The target is LptA, the bacterial periplasmic lipopolysaccharide transport protein.

Target sequence: MNAENMKKEVHFLGNVMIKQANNWLHGDKVIVYFDENNATNKYEAIGKVTFEFKKEKSFYKGSANKVTYFPVKSQYILTGKAVIDDQVNKRHVNGDEIVFDMLTGNANVKGSRKKPVKFIFDMENAK

Starting minibinder sequence: DIEKALKARFPDEKIKLIIYLNLKPDGIIDVFLEIDDKDITEEKVDEIYEVVKKQVRKKYREFDKNLNVIVIISDKDEKRVSQ

Modelled complex:
């Protein structure tokens, strides 16, 4: 028995662009998921997803086959040929999956063919 | 009120309010707009976002940092498929 057979998802098809604060995201399809209380649980952008994240002193551009955003956690999961370019520090991060935390600026990369690369956007070069 | 403010400030844009959700009790609010303008600039979207944010805060003044306003720009041809 399904918990609910009512609409749990709203689908936006076509060329979809999402603006959230200073962030941009473009995809072929966006799905908004709701929990049992009809509150937004997560957003999924699917298909040639590109995005720009801007926050104070940070500027990231990226792409993936799918991007999942959890608004309560401020967490983004990039899946499938995931790429993030740090425009400020001139860094490039890629992998099969990147978990990006907007609150901390941490990105955890899960690799595919190469060793997994962990990348923490903090004082690594400062020594 | 949101649609009224948007039409007053941006009369040349075709802006529709799709969904208005209120996430209780922490006050997270999601506002979904459809803008039928494929050539709309990021600057214009930023202006629209701020108007929406201002209107939402008028109604929910008790919210502090938990206001989340999400504006979706979508092609008008296909916008909804039921599950």
């Amino acid at each position: 028995m399904n918990a609910e057979n009512m609409k749990k998802e709203v689908h936006f098809l076509g060329n979809v662009m999402i603006k959230q604060a200073n962030n941009w995201l473009h995809g072929d399809k966006v799905i908004v998921y709701f929990d049992e209380n009809n509150a937004t649980n997560k957003y999924e952008a699917i298909g040639k997803v590109t995005f720009e994240f801007k926050k104070e002193k940070s500027f990231y551009k990226g792409s993936a086959n799918k991007v999942t955003y959890f608004p309560v956690k401020s967490q983004y999961i990039l899946t499938g040929k995931a790429v993030i370019d740090d425009q400020v520090n001139k860094r490039h991060v890629n992998g099969d999956e990147i978990v990006f935390d907007m609150l901390t600026g941490n990105a955890n990369v899960k690799g595919s063919r190469k060793k997994p690369v962990k990348f923490i956007f903090d004082m690594e070069n400062a020594k | 009120d949101i649609e009224k403010a948007l039409k007053a400030r941006f009369p040349d844009e075709k802006i529709k309010l799709i969904i208005y959700l209120n996430l209780k009790p922490d006050g997270i609010i999601d506002v979904f707009l459809e803008i039928d303008d494929k050539d709309i600039t990021e600057e214009k979207v930023d202006e629209i976002y701020e108007v929406v944010k201002k209107q939402v805060r008028k109604k929910y003044r008790e919210f502090d940092k938990n206001l989340n306003v999400i504006v979706i720009i979508s092609d008008k041809d296909e916008k909804r498929v039921s599950q």

All structures and binding effects described here are computed predictions; none come from measurements.

Binder residue F32 rests against the target's V32. F32->H: keep or toss, binding-wise?

Prediction: Either; binding is about the same. Histidine touches the target's V32 and F12, so another flat ring seems tolerated. The starting design remains the parent sequence, on which the next candidate is built.

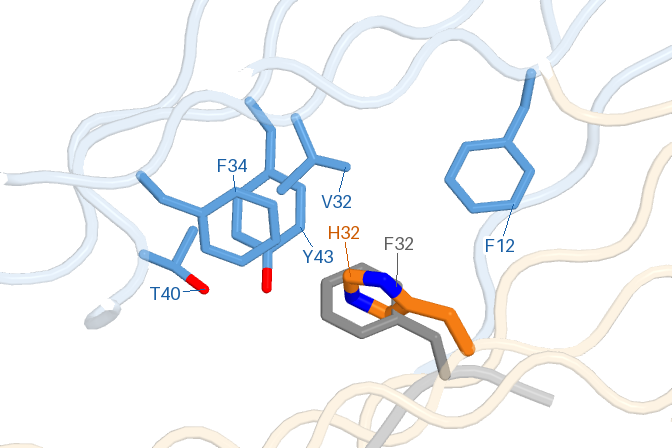
F32->H near target F12, V32 and F34, with the old side chain gray, the new one orange and target residues blue. These views use one predicted model apiece and draw its polar contacts as dashes; the description keeps to bonds found in a majority of the models.

Binder I18 touches target F12, while binder K79 only grazes target H11, F12 and L13. Would swapping in I18->L + K79->D be an upgrade for binding?

Prediction: No, more of a wash. The pose shifts, but leucine still meets target F12, a plausible like-for-like exchange, and aspartate makes no lasting contact. Neither mutation is kept.

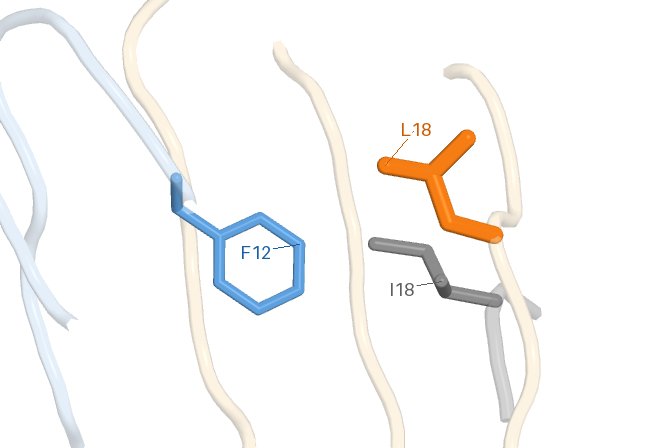
I18->L beside target F12.

Binder Y49 lies against target A21, and binder I70 against target Q20 and Y43. With Y49->L + I70->Y, is binding tightened or loosened?

Prediction: Loosened, by the look of it, and the candidate is dropped. The binder cannot be placed reliably, so the cause is uncertain: losing one ring or crowding in another could each be responsible.

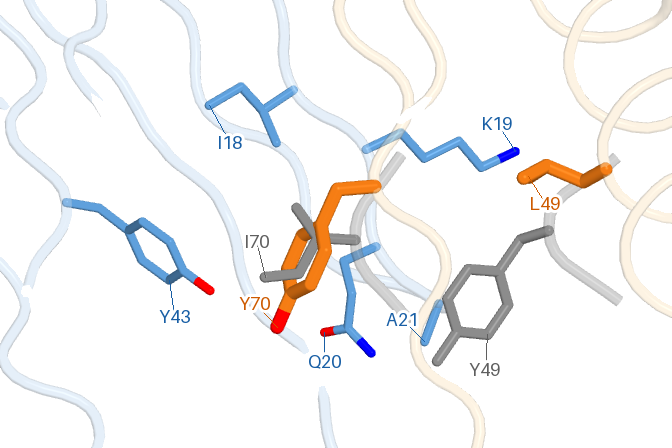
Y49->L + I70->Y near target Q20, A21 and Y43.

In the binder's third strand, D77 has no lasting target contact and R80 only brushes target V10 and H11. Is D77->F + R80->Y predicted to be the better binder?

Prediction: Yes, and it becomes the parent sequence. In a shifted pose, phenylalanine reaches the target's hydrophobic V10 and F12, while tyrosine lies against target H11 and forms a backbone hydrogen bond with target E9. Added burial and strand pairing may both help, though neither mutation is tested alone.

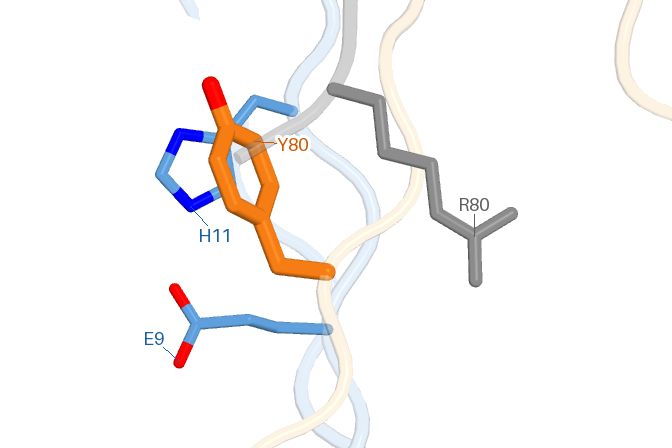
R80->Y beside target E9 and H11, with the old binder laid onto the new pose.

Binder I72, in the second strand, nestles against target F12 and I18. Is binding with I72->A stronger or weaker?

Prediction: Much weaker, with no dependable placement of the binder. Alanine's methyl group probably leaves a hollow where isoleucine fills a hydrophobic patch. I72 stays.

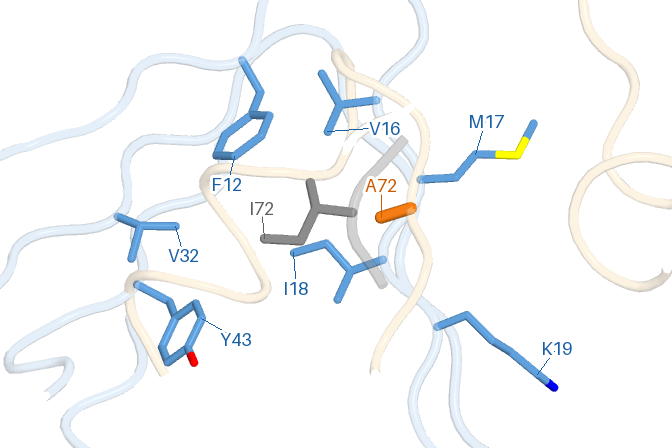
I72->A near target F12 and I18, with the variant laid onto the earlier design's pose.

In a binder loop, Y20 touches target V10 and F34, and N22 touches target A39. How would Y20->F + N22->A change engagement with the target?

Prediction: It leaves engagement about unchanged. Neither new residue holds a contact, while binder K24 picks up target A39. The original contacts seem dispensable, and the parent sequence stands.

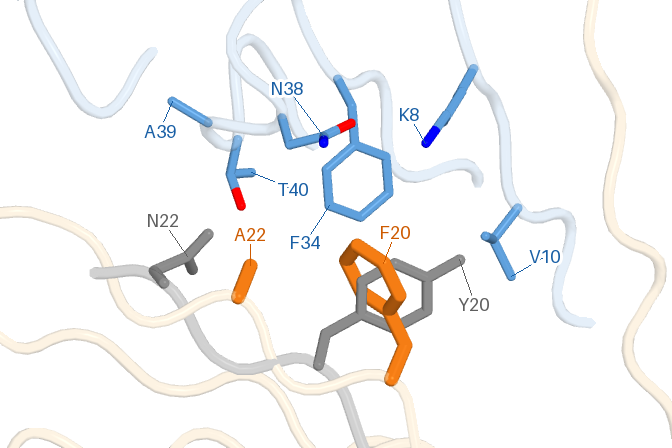
Y20->F + N22->A near target V10, F34 and A39.

E42, on the binder's second helix, leans on target W24. E42->R: keep or toss?

Prediction: Keep; binding improves, giving a new parent sequence. Arginine retains the tryptophan contact and adds a salt bridge to target E52. Replacing a negative charge with a positive one near that glutamate likely explains the gain.

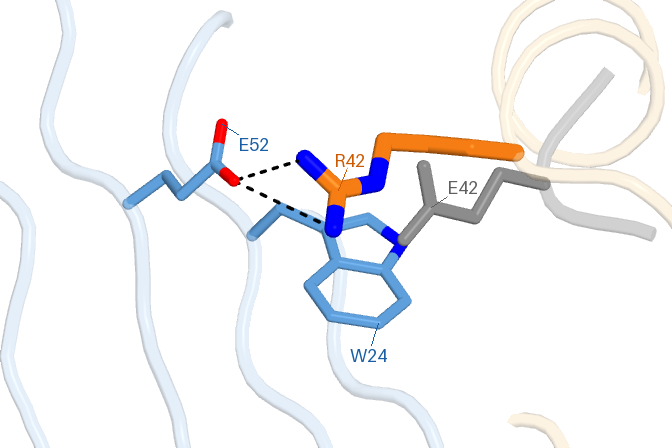
E42->R beside target W24 and E52.

Binder Y20 now has no persistent target contact, while loop residue D75 touches target G14 and shares a backbone hydrogen bond with it. Suppose someone swapped in Y20->P + D75->P. Would that be an upgrade?

Prediction: Yes, an upgrade, and both are carried forward. P20 stays clear of the target. P75 touches target G14 without the hydrogen bond, and binder S74 gains one to the backbone of target L13. The prolines may stiffen their loops, but their separate effects are unknown.

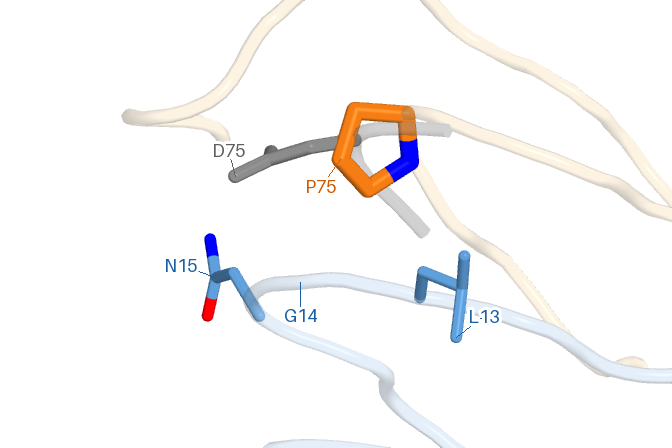
D75->P beside target L13, G14 and N15.

Binder loop residue I40 touches target M17, whose backbone pairs with binder I73. Does I40->V + I73->V tighten or loosen binding?

Prediction: It appears to tighten it, and this becomes the parent sequence. V40 touches target N15 and M17, V73 keeps the pairing and rests on the methionine, and binder D37 gains a hydrogen bond to target N15. Together, the shorter side chains may let the surfaces settle closer.

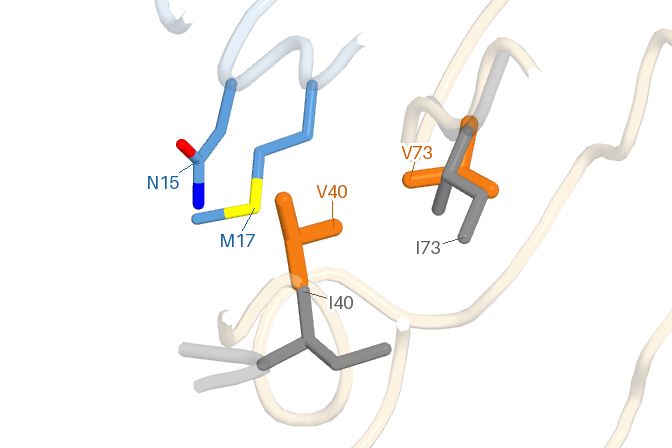
I40->V + I73->V beside target N15 and M17.

Binder E78 pairs its backbone with target H11 and lies against target L13. Is E78->I predicted to bind better?

Prediction: No, predicted worse, so E78 stays. Isoleucine preserves both interactions, leaving the decline unexplained locally, although binder I18 loses touch with target F12.

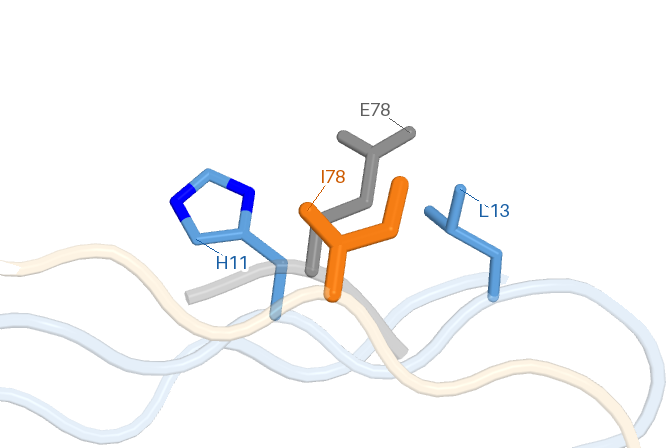
E78->I beside target H11 and L13.

Binder L17 makes no regular target contact, and binder V81 skims target M6, K7 and K8. Which word fits binding with L17->V + V81->L: stronger or weaker?

Prediction: Weaker, and neither is kept. V17 remains out of contact and L81 reaches target K8, but binder D37 and V40 lose target N15. Those losses may outweigh the new contact.

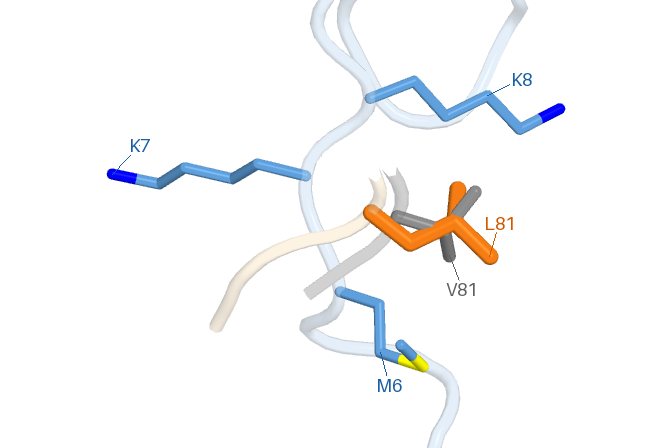
V81->L near target M6, K7 and K8.

Binder I72 touches target F12, I18 and Y43, while binder K76 lies against target L13 and pairs with its backbone. What would I72->V + K76->V do to engagement?

Prediction: It weakens engagement, and the candidate is set aside. V76 keeps the lysine's contacts, but V72 no longer reaches target Y43. This fits the alanine result in suggesting that position 72 needs bulk, though K76->V may share the cost.

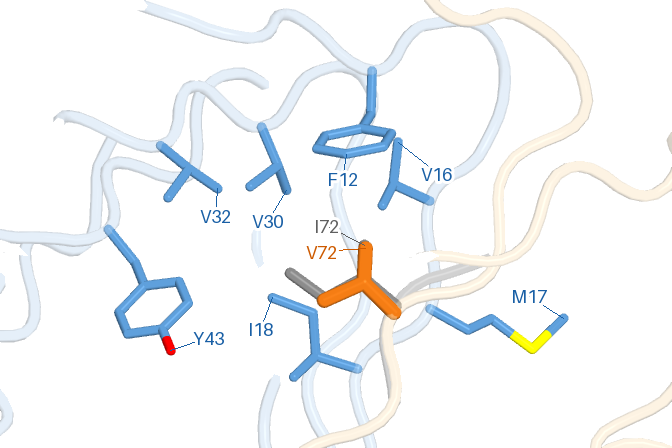
I72->V near target F12, I18 and Y43.

Binder K76 pairs with and touches target L13; binder Y80 pairs with target E9 and touches target H11. K76->R + Y80->M: keep or toss?

Prediction: Either; binding is essentially unaffected, and the parent sequence stays. Arginine reproduces the lysine's contacts, and methionine keeps the backbone bond while losing target H11. The ring at position 80 therefore seems optional.

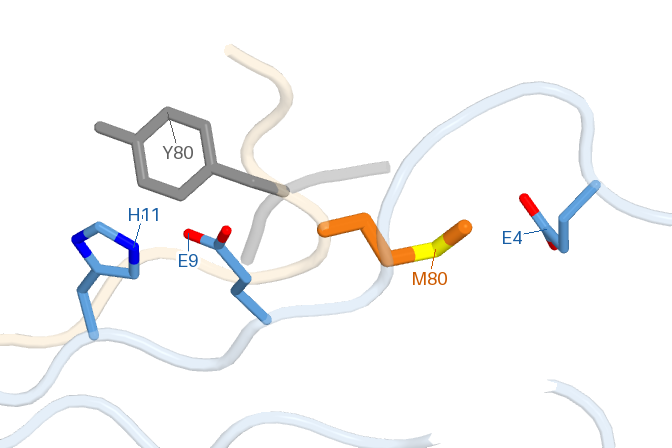
Y80->M beside target E9 and H11.

Binder Y80 sits by target E9 and H11, and the binder's terminal Q83 touches target M1. Would Y80->E + Q83->K be an upgrade?

Prediction: No, a downgrade, so both are discarded. Glutamate keeps the backbone pairing and hydrogen-bonds to target H11, but brings a negative charge close to target E9. That repulsion is a plausible cause, as is the lysine's loss of target M1.

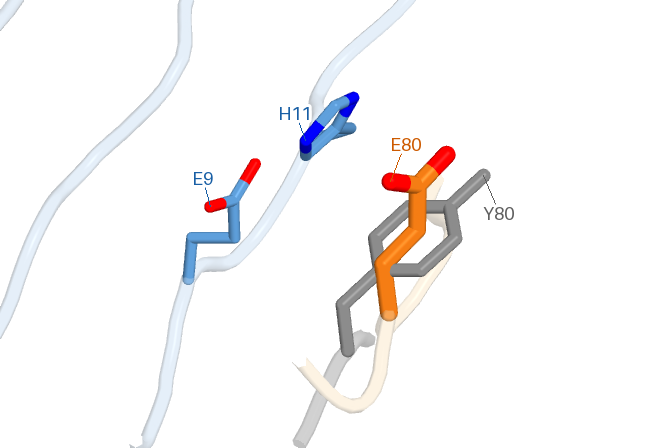
Y80->E beside target E9 and H11.

Binder N68 touches and hydrogen-bonds to target Q20, while binder S82 pairs with the backbone of target K7. With N68->F + S82->N, is binding tightened or loosened?

Prediction: Loosened, it seems, and the parent sequence is retained. Both new residues touch the same partners, but neither keeps the hydrogen bond. Phenylalanine has no polar side-chain group to offer the glutamine, which may account for part of the loss.

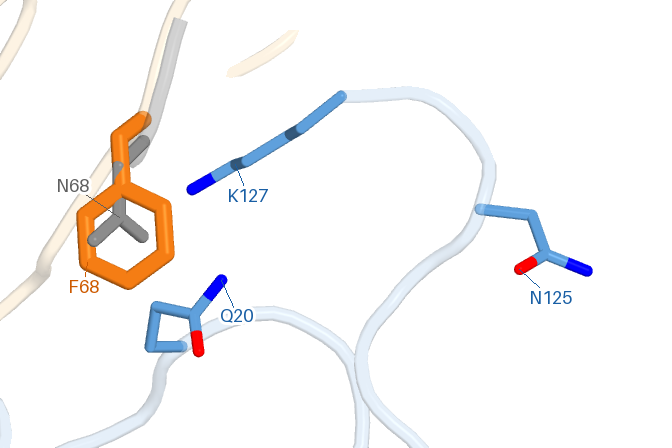
N68->F beside target Q20.

Binder V73 pairs with and rests on target M17, and binder S82 pairs with target K7. Is V73->W + S82->I the better binder?

Prediction: No, far worse, and it is dropped. Both backbone pairings survive, tryptophan reaches target K19 and isoleucine touches target E9, yet binder D37 and V40 lose their hold around target N15 and M17. The large ring may push that loop aside, though S82->I could also contribute.

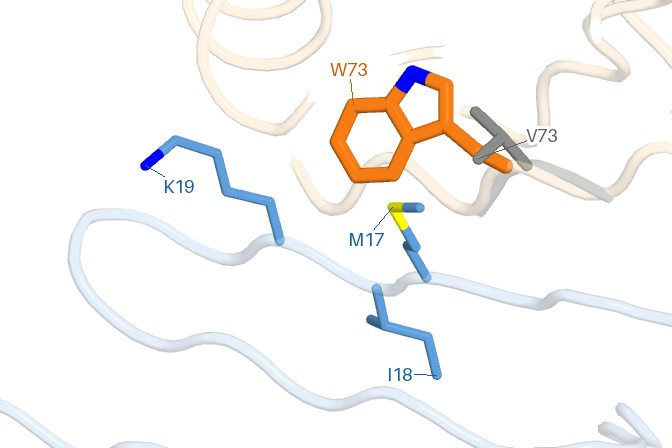
V73->W beside target M17, I18 and K19.

Binder K76 and E78 flank target L13, pairing with the backbones of target L13 and H11 respectively. Is binding with K76->V + E78->I stronger or weaker?

Prediction: Much weaker, so neither is adopted. The drop exceeds that for E78->I alone, suggesting that K76->V adds a cost. Local contacts persist and do not explain it; these positions may simply suit long, charged side chains better than branched, hydrophobic ones.

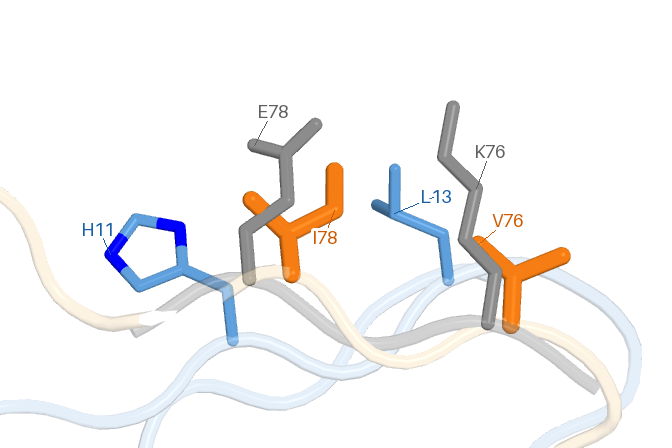
K76->V + E78->I beside target H11 and L13.

Binder V69 only grazes target K19, Q20 and A21, while binder V73 rests on target M17. How would V69->Y + V73->A alter engagement?

Prediction: It weakens engagement, and the parent sequence stands. Tyrosine remains marginal to the interface, and alanine keeps the backbone bond but loses the side-chain contact with target M17. Alanine may be too small here, although the tyrosine's effect is not isolated.

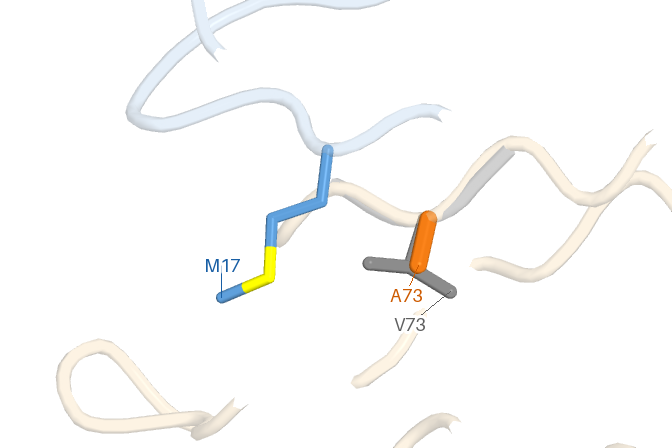
V73->A beside target M17.

The best design overall carries Y20->P + I40->V + E42->R + I73->V + D75->P + D77->F + R80->Y and is predicted to bind far better than the start, with a confidently modelled interface.

Final sequence: DIEKALKARFPDEKIKLIIPLNLKPDGIIDVFLEIDDKDVTREKVDEIYEVVKKQVRKKYREFDKNLNVIVIVSPKFEKYVSQ

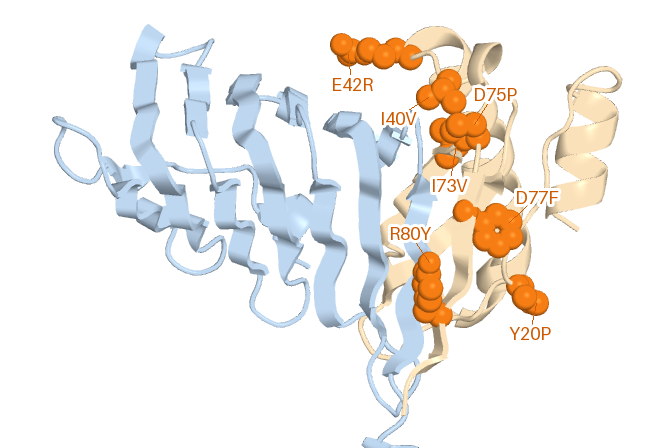
The whole final complex, with the target pale blue, the binder pale orange and side chains that differ from the start as orange spheres.

The predictions favor a binder that pairs strands with LptA: binder 71 and 73 with target K19 and M17, and binder 76, 78, 80 and 82 with target L13, H11, E9 and K7. They favor a full-sized hydrophobic residue, isoleucine, at binder 72 against target F12, I18 and Y43, with a flat ring at binder 32 nearby. Arginine at binder 42 suits target W24 and E52.

Paired mutations give less certain support for valines at binder 40 and 73 around target M17, prolines at 20 and 75, a hydrogen-bonding side chain at 68, and retaining Y49 and I70. Binder F77 arrives with a predicted gain, but its contacts do not persist in the final model.

The predictions argue against shrinking binder 72 or putting branched hydrophobic residues at 76 and 78. More tentatively, they disfavor very large or very small side chains at binder 73 and a negative charge at 80, next to target E9.